# Designing a minibinder against a bacterial adenylyltransferase

Our target is a probable nicotinate-nucleotide adenylyltransferase from bacteria, a member of an enzyme family involved in making NAD. The site we are looking at includes a helix with both hydrophobic and acidic side chains, a nearby helix bearing glutamine and arginine, and loops containing aromatic residues.

Here is the target: MAAPLLLYGGTFDPPHAAHGRLPQLAAKAIGASRVVWIPAAQNPLRTERSAPPSDRIAMLRALLAGNADAEIDQRELQRGGPSYFVDTLRSFRAEDAKTPLRFLIGADQALQFRRWHDWESILDLADPVIAPRPPHDRLALEVVLEQLDEGQSRPGWWRGSVLDLPLDDASATKLREALSDSDEAALEAGIPESVLSVIRDRGLYGRSNA

And here is the starting minibinder, 75 residues long: MSEEEKEELEEVADELEELGEEPEKLIAKPPSPNPPEDWDLSDEIRKLLDEQFEIVDNYSPDEKEYLLRIIRRRR

The two are predicted to dock like this:
């Protein structure tokens, strides 16, 4: 029985404290020995408000600097064209034929999971870990997920995968708004000082070293 | 839990089933090349699901567990 590898995808634009802590809590809950943060690819024609991949990686490294075991995997950023999570899983499986794969998603992602590209193949390759999003607790999410299964293939794909994890209600949009206000607002919204330092050093989100 | 409380939860399950039909159809359509533009629900689906959450959020953990059993049994 090999300990699973936990995969955590996101745009991290910017990353915030919950992005660092939530995967650690999930890993402890499922007995994962490794956690891999996987920054998502950006559409190359999208020029507005997205920080470049190198800056998102720098911020993510700053977020995770206190975690010597953290791994950041850039394979999605290195692919041309559309990047689908199923292809990320296939590439992990090609490198390691046996280690169980788990992927961490939030409630909104779980509610839309059947719309993900090749979602049934994702479930053939990996098992989810689902974090509920306040104010809706684990059981409320499970009731709604149960209703969404009606008449669908793979009913119960989520059962046993929803964890009682505290989830920060922060969004990247709200965090960028706090950054435009002040350093104090950004810290209160959940951007750690280490990330804010990178933001200032690189002139991101309208911030800079004065 | 009293028999009256259990009967109420059967009616709640009926209401959730009716509210769940439209988002189920929209979310469960054959997959597109990508999920919606971001990780958030579309506004239409979110509004339909919010009605279900508003009902369910009013109940205790024991009542939610019982609702899950009712919904599963009805399949």
């Amino acid at each position: 029985m090999a300990a699973p590898l936990l995969l955590y995808g996101g745009t991290f634009d910017p990353p915030h404290a919950a992005h660092g802590r939530l995967p650690q809590l999930a890993a402890k809950a499922i007995g994962a020995s490794r956690v891999v943060w996987i920054p998502a690819a950006q559409n190359p024609l999208r020029t507005e408000r997205s920080a470049p991949p190198s800056d998102r990686i720098a911020m993510l490294r700053a977020l995770l600097a206190g975690n010597a075991d953290a791994e950041i995997d850039q394979r999605e950023l290195q692919r041309g064209g559309p990047s689908y999570f199923v292809d990320t899983l296939r590439s992990f499986r090609a490198e390691d034929a046996k280690t169980p794969l788990r992927f961490l998603i939030g409630a909104d992602q779980a509610l839309q999971f059947r719309r993900w590209h090749d979602w049934e193949s994702i479930l053939d390759l990996a098992d989810p870990v689902i974090a509920p999003r306040p104010p809706h607790d684990r059981l409320a999410l499970e009731v709604v997920l149960e209703q969404l299964d009606e008449g669908q293939s793979r009913p119960g794909w989520w059962r046993g995968s929803v964890l009682d994890l505290p989830l920060d209600d922060a969004s990247a949009t709200k965090l960028r708004e706090a950054l435009s206000d002040s350093d104090e607002a950004a810290l209160e919204a959940g951007i750690p000082e280490s990330v804010l330092s990178v933001i200032r050093d690189r002139g991101l989100y309208g911030r800079s070293n004065a | 839990m009293s028999e009256e409380e259990k009967e109420e939860l059967e009616e709640v399950a009926d209401e959730l089933e009716e509210l769940g039909e439209e988002p189920e159809k929209l979310i469960a359509k054959p997959p597109s090349p990508n999920p919606p533009e971001d990780w958030d629900l579309s506004d239409e689906i979110r509004k339909l699901l919010d009605e279900q959450f508003e009902i369910v959020d009013n109940y205790s953990p024991d009542e939610k567990e019982y609702l899950l059993r009712i919904i599963r049994r009805r399949r």

All the structures and outcomes you will see are model predictions, and none has been checked by experiment. Every swap is in the binder, and we compare each design with the baseline, the best design up to that point.

## P35G

We begin in the binder's long loop, between its first and second helices, where P35 has no steady contact with the target. Here's what P35G does: it leaves predicted affinity about where it was.

The glycine grazes the target's W116, while binder L41 loses touch with target L111. Glycine frees a backbone that proline restrains, but that freedom seems to buy nothing here. We keep the starting design.

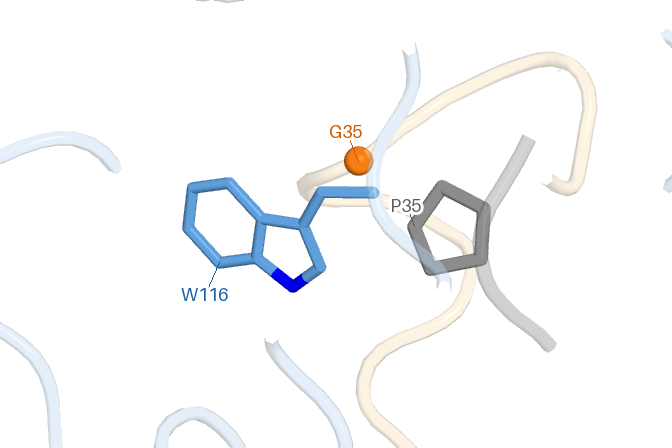
P35G near target W116, with the old binder laid onto the new pose; in close-ups the old side chain is gray, the new one orange and target residues blue. Throughout, dashed lines are the polar contacts of just the one model drawn; the discussion ignores those that don't recur across predictions.

## W39M/R72V

Loop residue W39 rests against the target's Q109 and W116, and its backbone hydrogen-bonds to Q112. On the binder's third helix, R72 forms a salt bridge with target E146, close to the like-charged R159. In the W39M/R72V variant, predicted recognition of the target is far poorer.

No reliable bound structure emerges. We have removed a broad aromatic ring and a charge partner together, and either loss could be responsible.

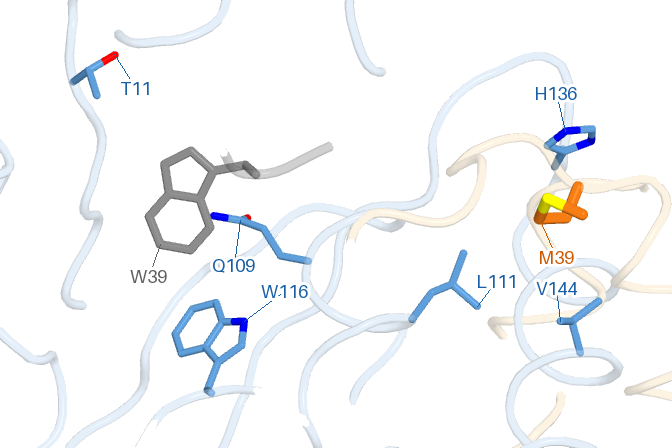
W39M laid onto the earlier design's pose, with target residues including Q109, L111 and W116.

## K64R/R75Q

K64, on the third helix, pairs with the target's D137 and lies against L139 and A140. The binder's last residue, R75, makes salt bridges with target E146 and E150. With K64R/R75Q, the binder is expected to hold the target more loosely.

R64 keeps the D137 bridge but loses A140. Q75 retains only a hydrogen bond to the backbone of E146, and several binder loop contacts disappear too. Giving up a positive charge beside acidic residues may contribute, but we cannot separate the swaps.

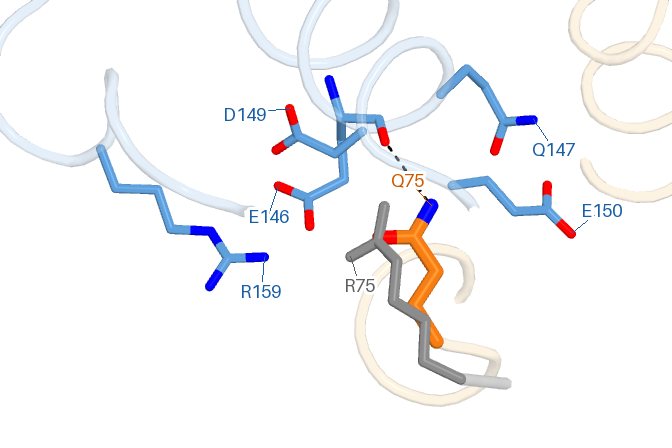
R75Q with target E146, Q147, D149, E150 and R159.

## L41I

Back in the long loop, L41 sits against the target's L111 and Q112. What does L41I do? It keeps predicted affinity essentially unchanged.

Isoleucine, which branches closer to the backbone, only brushes target Q112 and R115. The binder's loop loses hydrogen bonds to Y84 and Q112, while its E37 gains bonds to the target's T11. Those changes may offset each other.

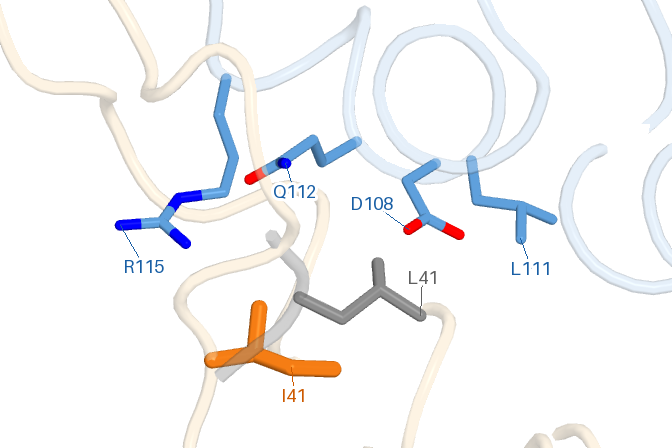
L41I with target D108, L111, Q112 and R115.

## P61I

P61, at the start of the binder's third helix, makes only glancing contact with target L139. In the P61I variant, computed recognition is much weaker.

We get no dependable pose, and such a small contact does not explain why. Proline often suits a helix's first turn, so it may be helping to position this one.

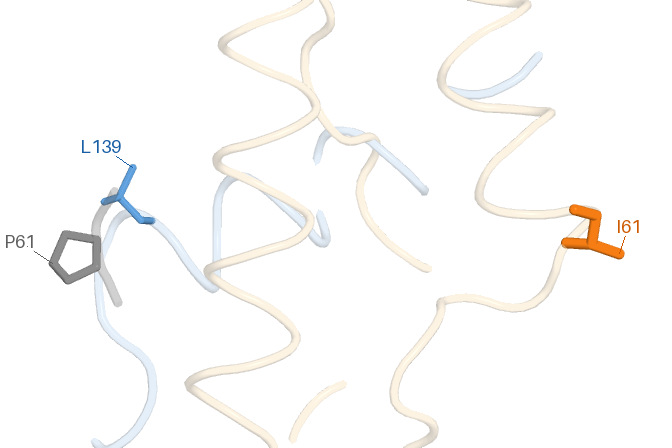
P61I laid onto the earlier design's pose, beside target L139.

## P23D

Another proline, P23 in the first helix, just reaches the target's L148. With P23D, the binder is predicted to bind about as tightly as the baseline.

Aspartate makes fuller contact with L148. A carboxylate has little to gain from a leucine, which may be why the closer fit brings no benefit.

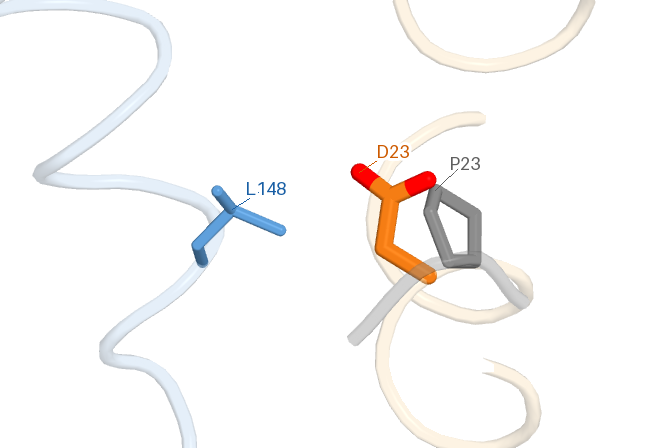
P23D beside target L148.

## P36L

P36, in the long loop, lightly touches the target's R115. Here's the effect of P36L: modelled affinity stays roughly level.

Leucine settles against target F85 and W116, a natural environment for a hydrophobic side chain. But binder P33 loses its hydrogen bond to Y84, and L41 leaves target L111, so we may just be exchanging contacts.

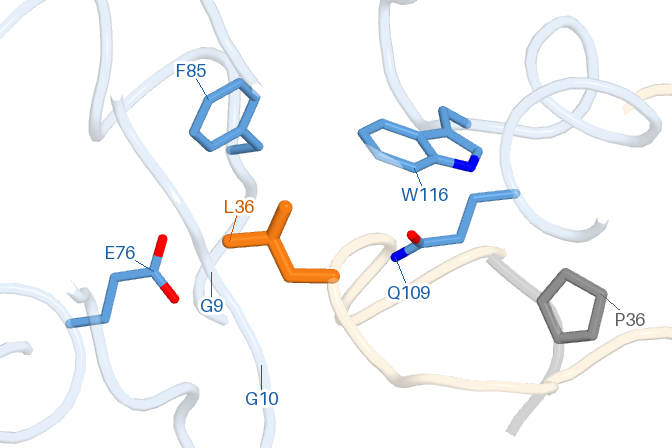
P36L, with the old binder laid onto the new pose, and target residues including F85, Q109 and W116.

## L16I

On the first helix, L16 leans on the target's Q147. In the L16I variant, predicted recognition is intact, with no clear gain.

Isoleucine meets the same glutamine, and binder E17 and E24 now reach it too, although E17 also comes near the like-charged target E150. Either hydrophobic shape seems adequate. Our baseline is still the starting design.

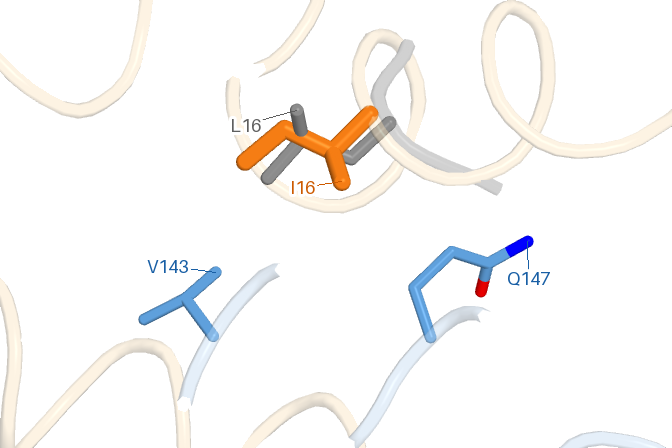
L16I with target V143 and Q147.

## R72Y

Now we return to R72, which bridges to target E146 and lies against R159, and change it alone. With R72Y, the binder is predicted to bind far more loosely.

No trustworthy complex is found. Tyrosine offers bulk but no positive charge, and valine, in the earlier pair, was also uncharged. I infer that the E146 salt bridge matters more than any repulsion from R159.

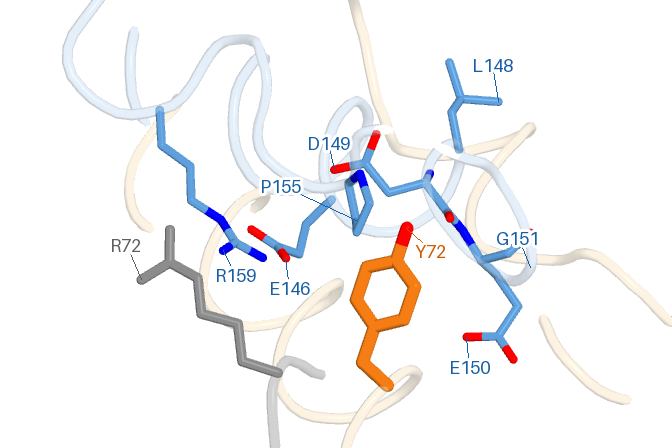
R72Y laid onto the earlier design's pose, with target residues including E146, E150 and R159.

## P23E/K64D

Here we replace both P23, which skims target L148, and K64, the partner of target D137. Here's what P23E/K64D does: it sharply lowers predicted affinity.

The bound arrangement is too uncertain to read. K64D would turn attraction to D137 into repulsion, and an acid was tolerated at position 23 earlier. That makes K64D the likelier cause, though it is never tried alone.

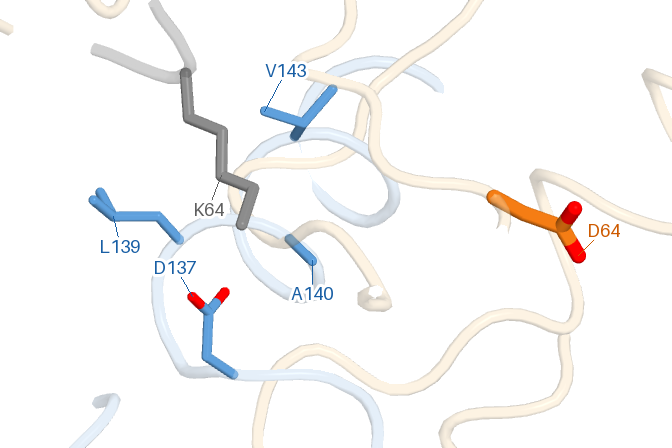
K64D laid onto the earlier design's pose, with target D137, L139, A140 and V143.

## E24R/P33I

E24, in the first helix, lies against the target's E150 and hydrogen-bonds to its backbone. Loop residue P33 bonds through its own backbone to target Y84. In the E24R/P33I variant, computed recognition of the target is better.

R24 hydrogen-bonds to the backbone of Q147 and extends along L148 and E150, while I33 keeps the Y84 bond. A positive charge plausibly suits this acidic patch better than glutamate, but the loop swap could contribute as well. We carry both forward as the new baseline.

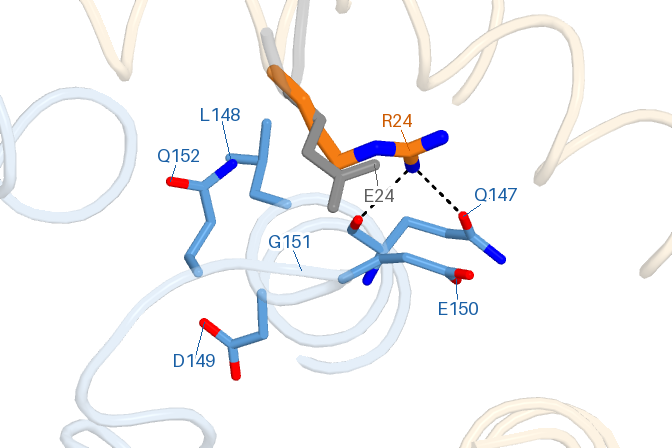
E24R with the target stretch from Q147 to Q152.

## P35G, with E24R/P33I in place

In this baseline, binder P35 rests against the target's Y84. With P35G, the binder is now expected to bind more tightly.

Glycine itself only skims target F85 and W116, so look at its neighbor. Binder I33 gives up Y84, nestles against Q112 and R115, and forms a backbone-to-backbone hydrogen bond with R115. Glycine probably lets the altered loop settle differently. The same swap was neutral in the starting design, so its value depends on context. It joins the baseline.

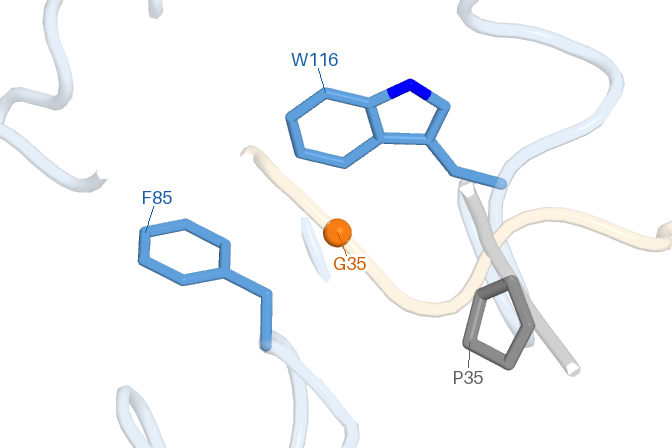
P35G near target F85 and W116, with the old binder laid onto the new pose.

## D40E/I71M

Loop residue D40 sits near the target's like-charged D108, and I71, on the third helix, contacts target E146. What does D40E/I71M do? It makes little difference to predicted affinity.

E40 keeps the negative charge and only grazes its surroundings, including D108. M71 spreads across target V143, E146 and Q147, but the wider contact brings the pair no evident advantage.

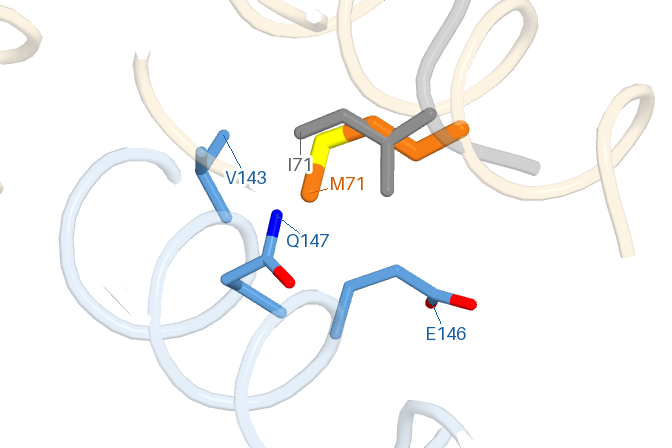
I71M with target V143, E146 and Q147.

## R24Y

The baseline's R24 hydrogen-bonds to target Q147, through both that residue's backbone and its side chain, and lies along L148 and E150. In the R24Y variant, modelled recognition is poorer.

Tyrosine loses those contacts and engages target Q152 instead. This single swap supports a real role for arginine, probably through its reach and its positive charge near E150.

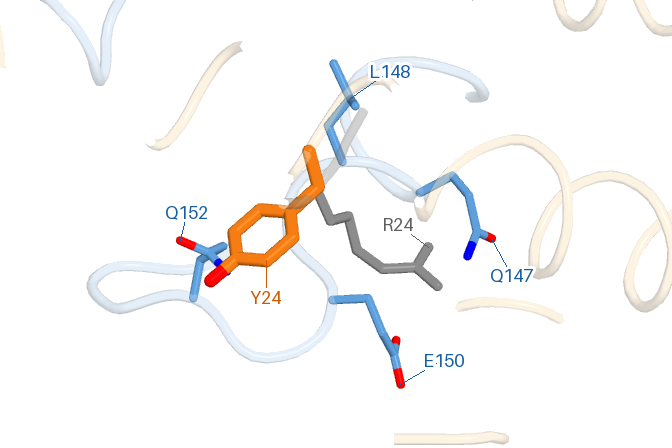
R24Y with target Q147, L148, E150 and Q152.

## Q52M/R75Q

Q52, on the second helix, touches target V144, and R75 makes a salt bridge with target E146. With Q52M/R75Q, predicted binding is about as tight as the baseline's.

M52 keeps V144 and adds Q147, while Q75 retains only faint contacts and binder I33 loses Q112 and R115. Methionine may be compensating, or R75 may matter little here. Either way, R75Q does not always come with a penalty.

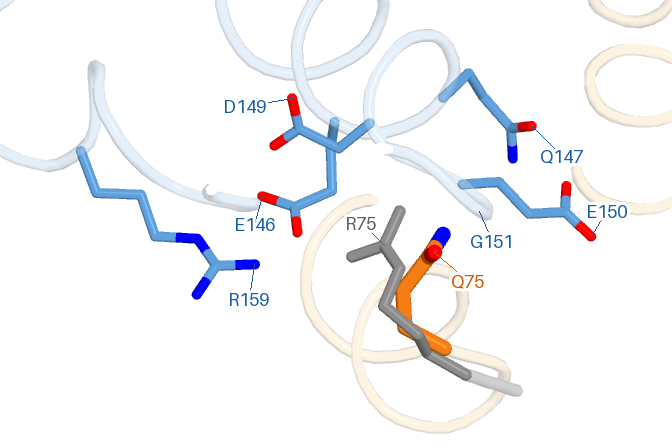
R75Q with target residues including E146, E150 and R159.

## F53L

F53, also on the second helix, is surrounded by the target's L111, H136, A140, L141 and V144. Here's what F53L does: it leaves computed affinity about the same.

The smaller leucine keeps H136, A140 and V144, while binder I27 and P30 gain contacts elsewhere. This largely hydrophobic pocket apparently does not require an aromatic ring.

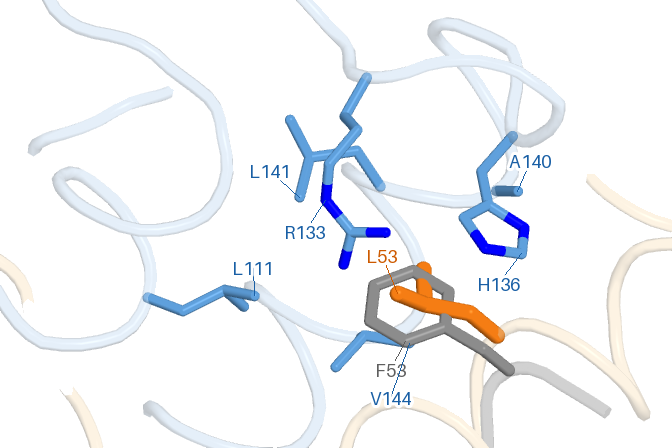
F53L with target L111, R133, H136, A140, L141 and V144.

## L41M

In the baseline, loop residue L41 contacts target D108, L111 and Q112. In the L41M variant, predicted recognition is preserved but no better.

Methionine reaches the same partners, and binder D40 is no longer close to D108. Together with L41I, this suggests a position that accepts several hydrophobic shapes.

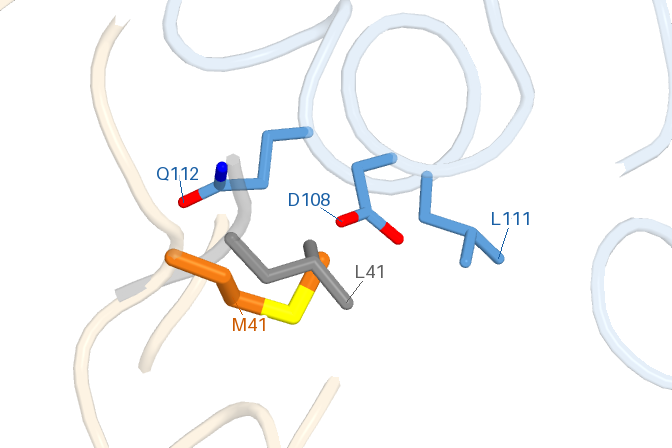
L41M with target D108, L111 and Q112.

## What this target wants from a binder

The best design overall carries E24R/P33I/P35G, and its confidently modelled complex is predicted to be far better than the start.

Here is its sequence: MSEEEKEELEEVADELEELGEEPRKLIAKPPSINGPEDWDLSDEIRKLLDEQFEIVDNYSPDEKEYLLRIIRRRR

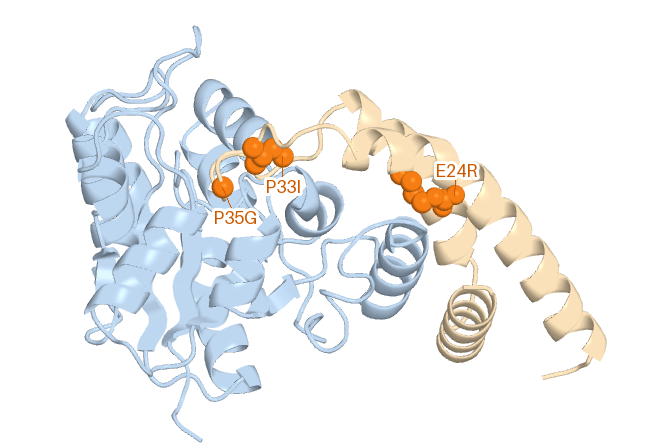
The final complex, with the target pale blue, the binder pale orange and the side chains that differ from the start as orange spheres.

The predictions favor positive side chains facing the target's acids: binder R24 near E150, K64 at D137 and R72 at E146. The case for R75 is less clear.

They also favor keeping a hydrophobic center. Binder L41, L49, F53, V56 and L68 cover the surface formed by target L111, A140, V143, V144 and L148. Positions 41 and 53 tolerate similar side chains, while the others were never varied.

In the long loop, the favored combination has isoleucine at 33 and glycine at 35. That lets binder residues 32 to 34 make backbone hydrogen bonds with target R115, H117 and F85, while P36 lies against F85 and W116.

On these predictions, avoid tyrosine at 24 or 72, be wary of an acid facing target D137, and keep P61 despite its slight contact. Extra contact alone often brings no gain, and a swap that is neutral in one baseline can be worth trying in another.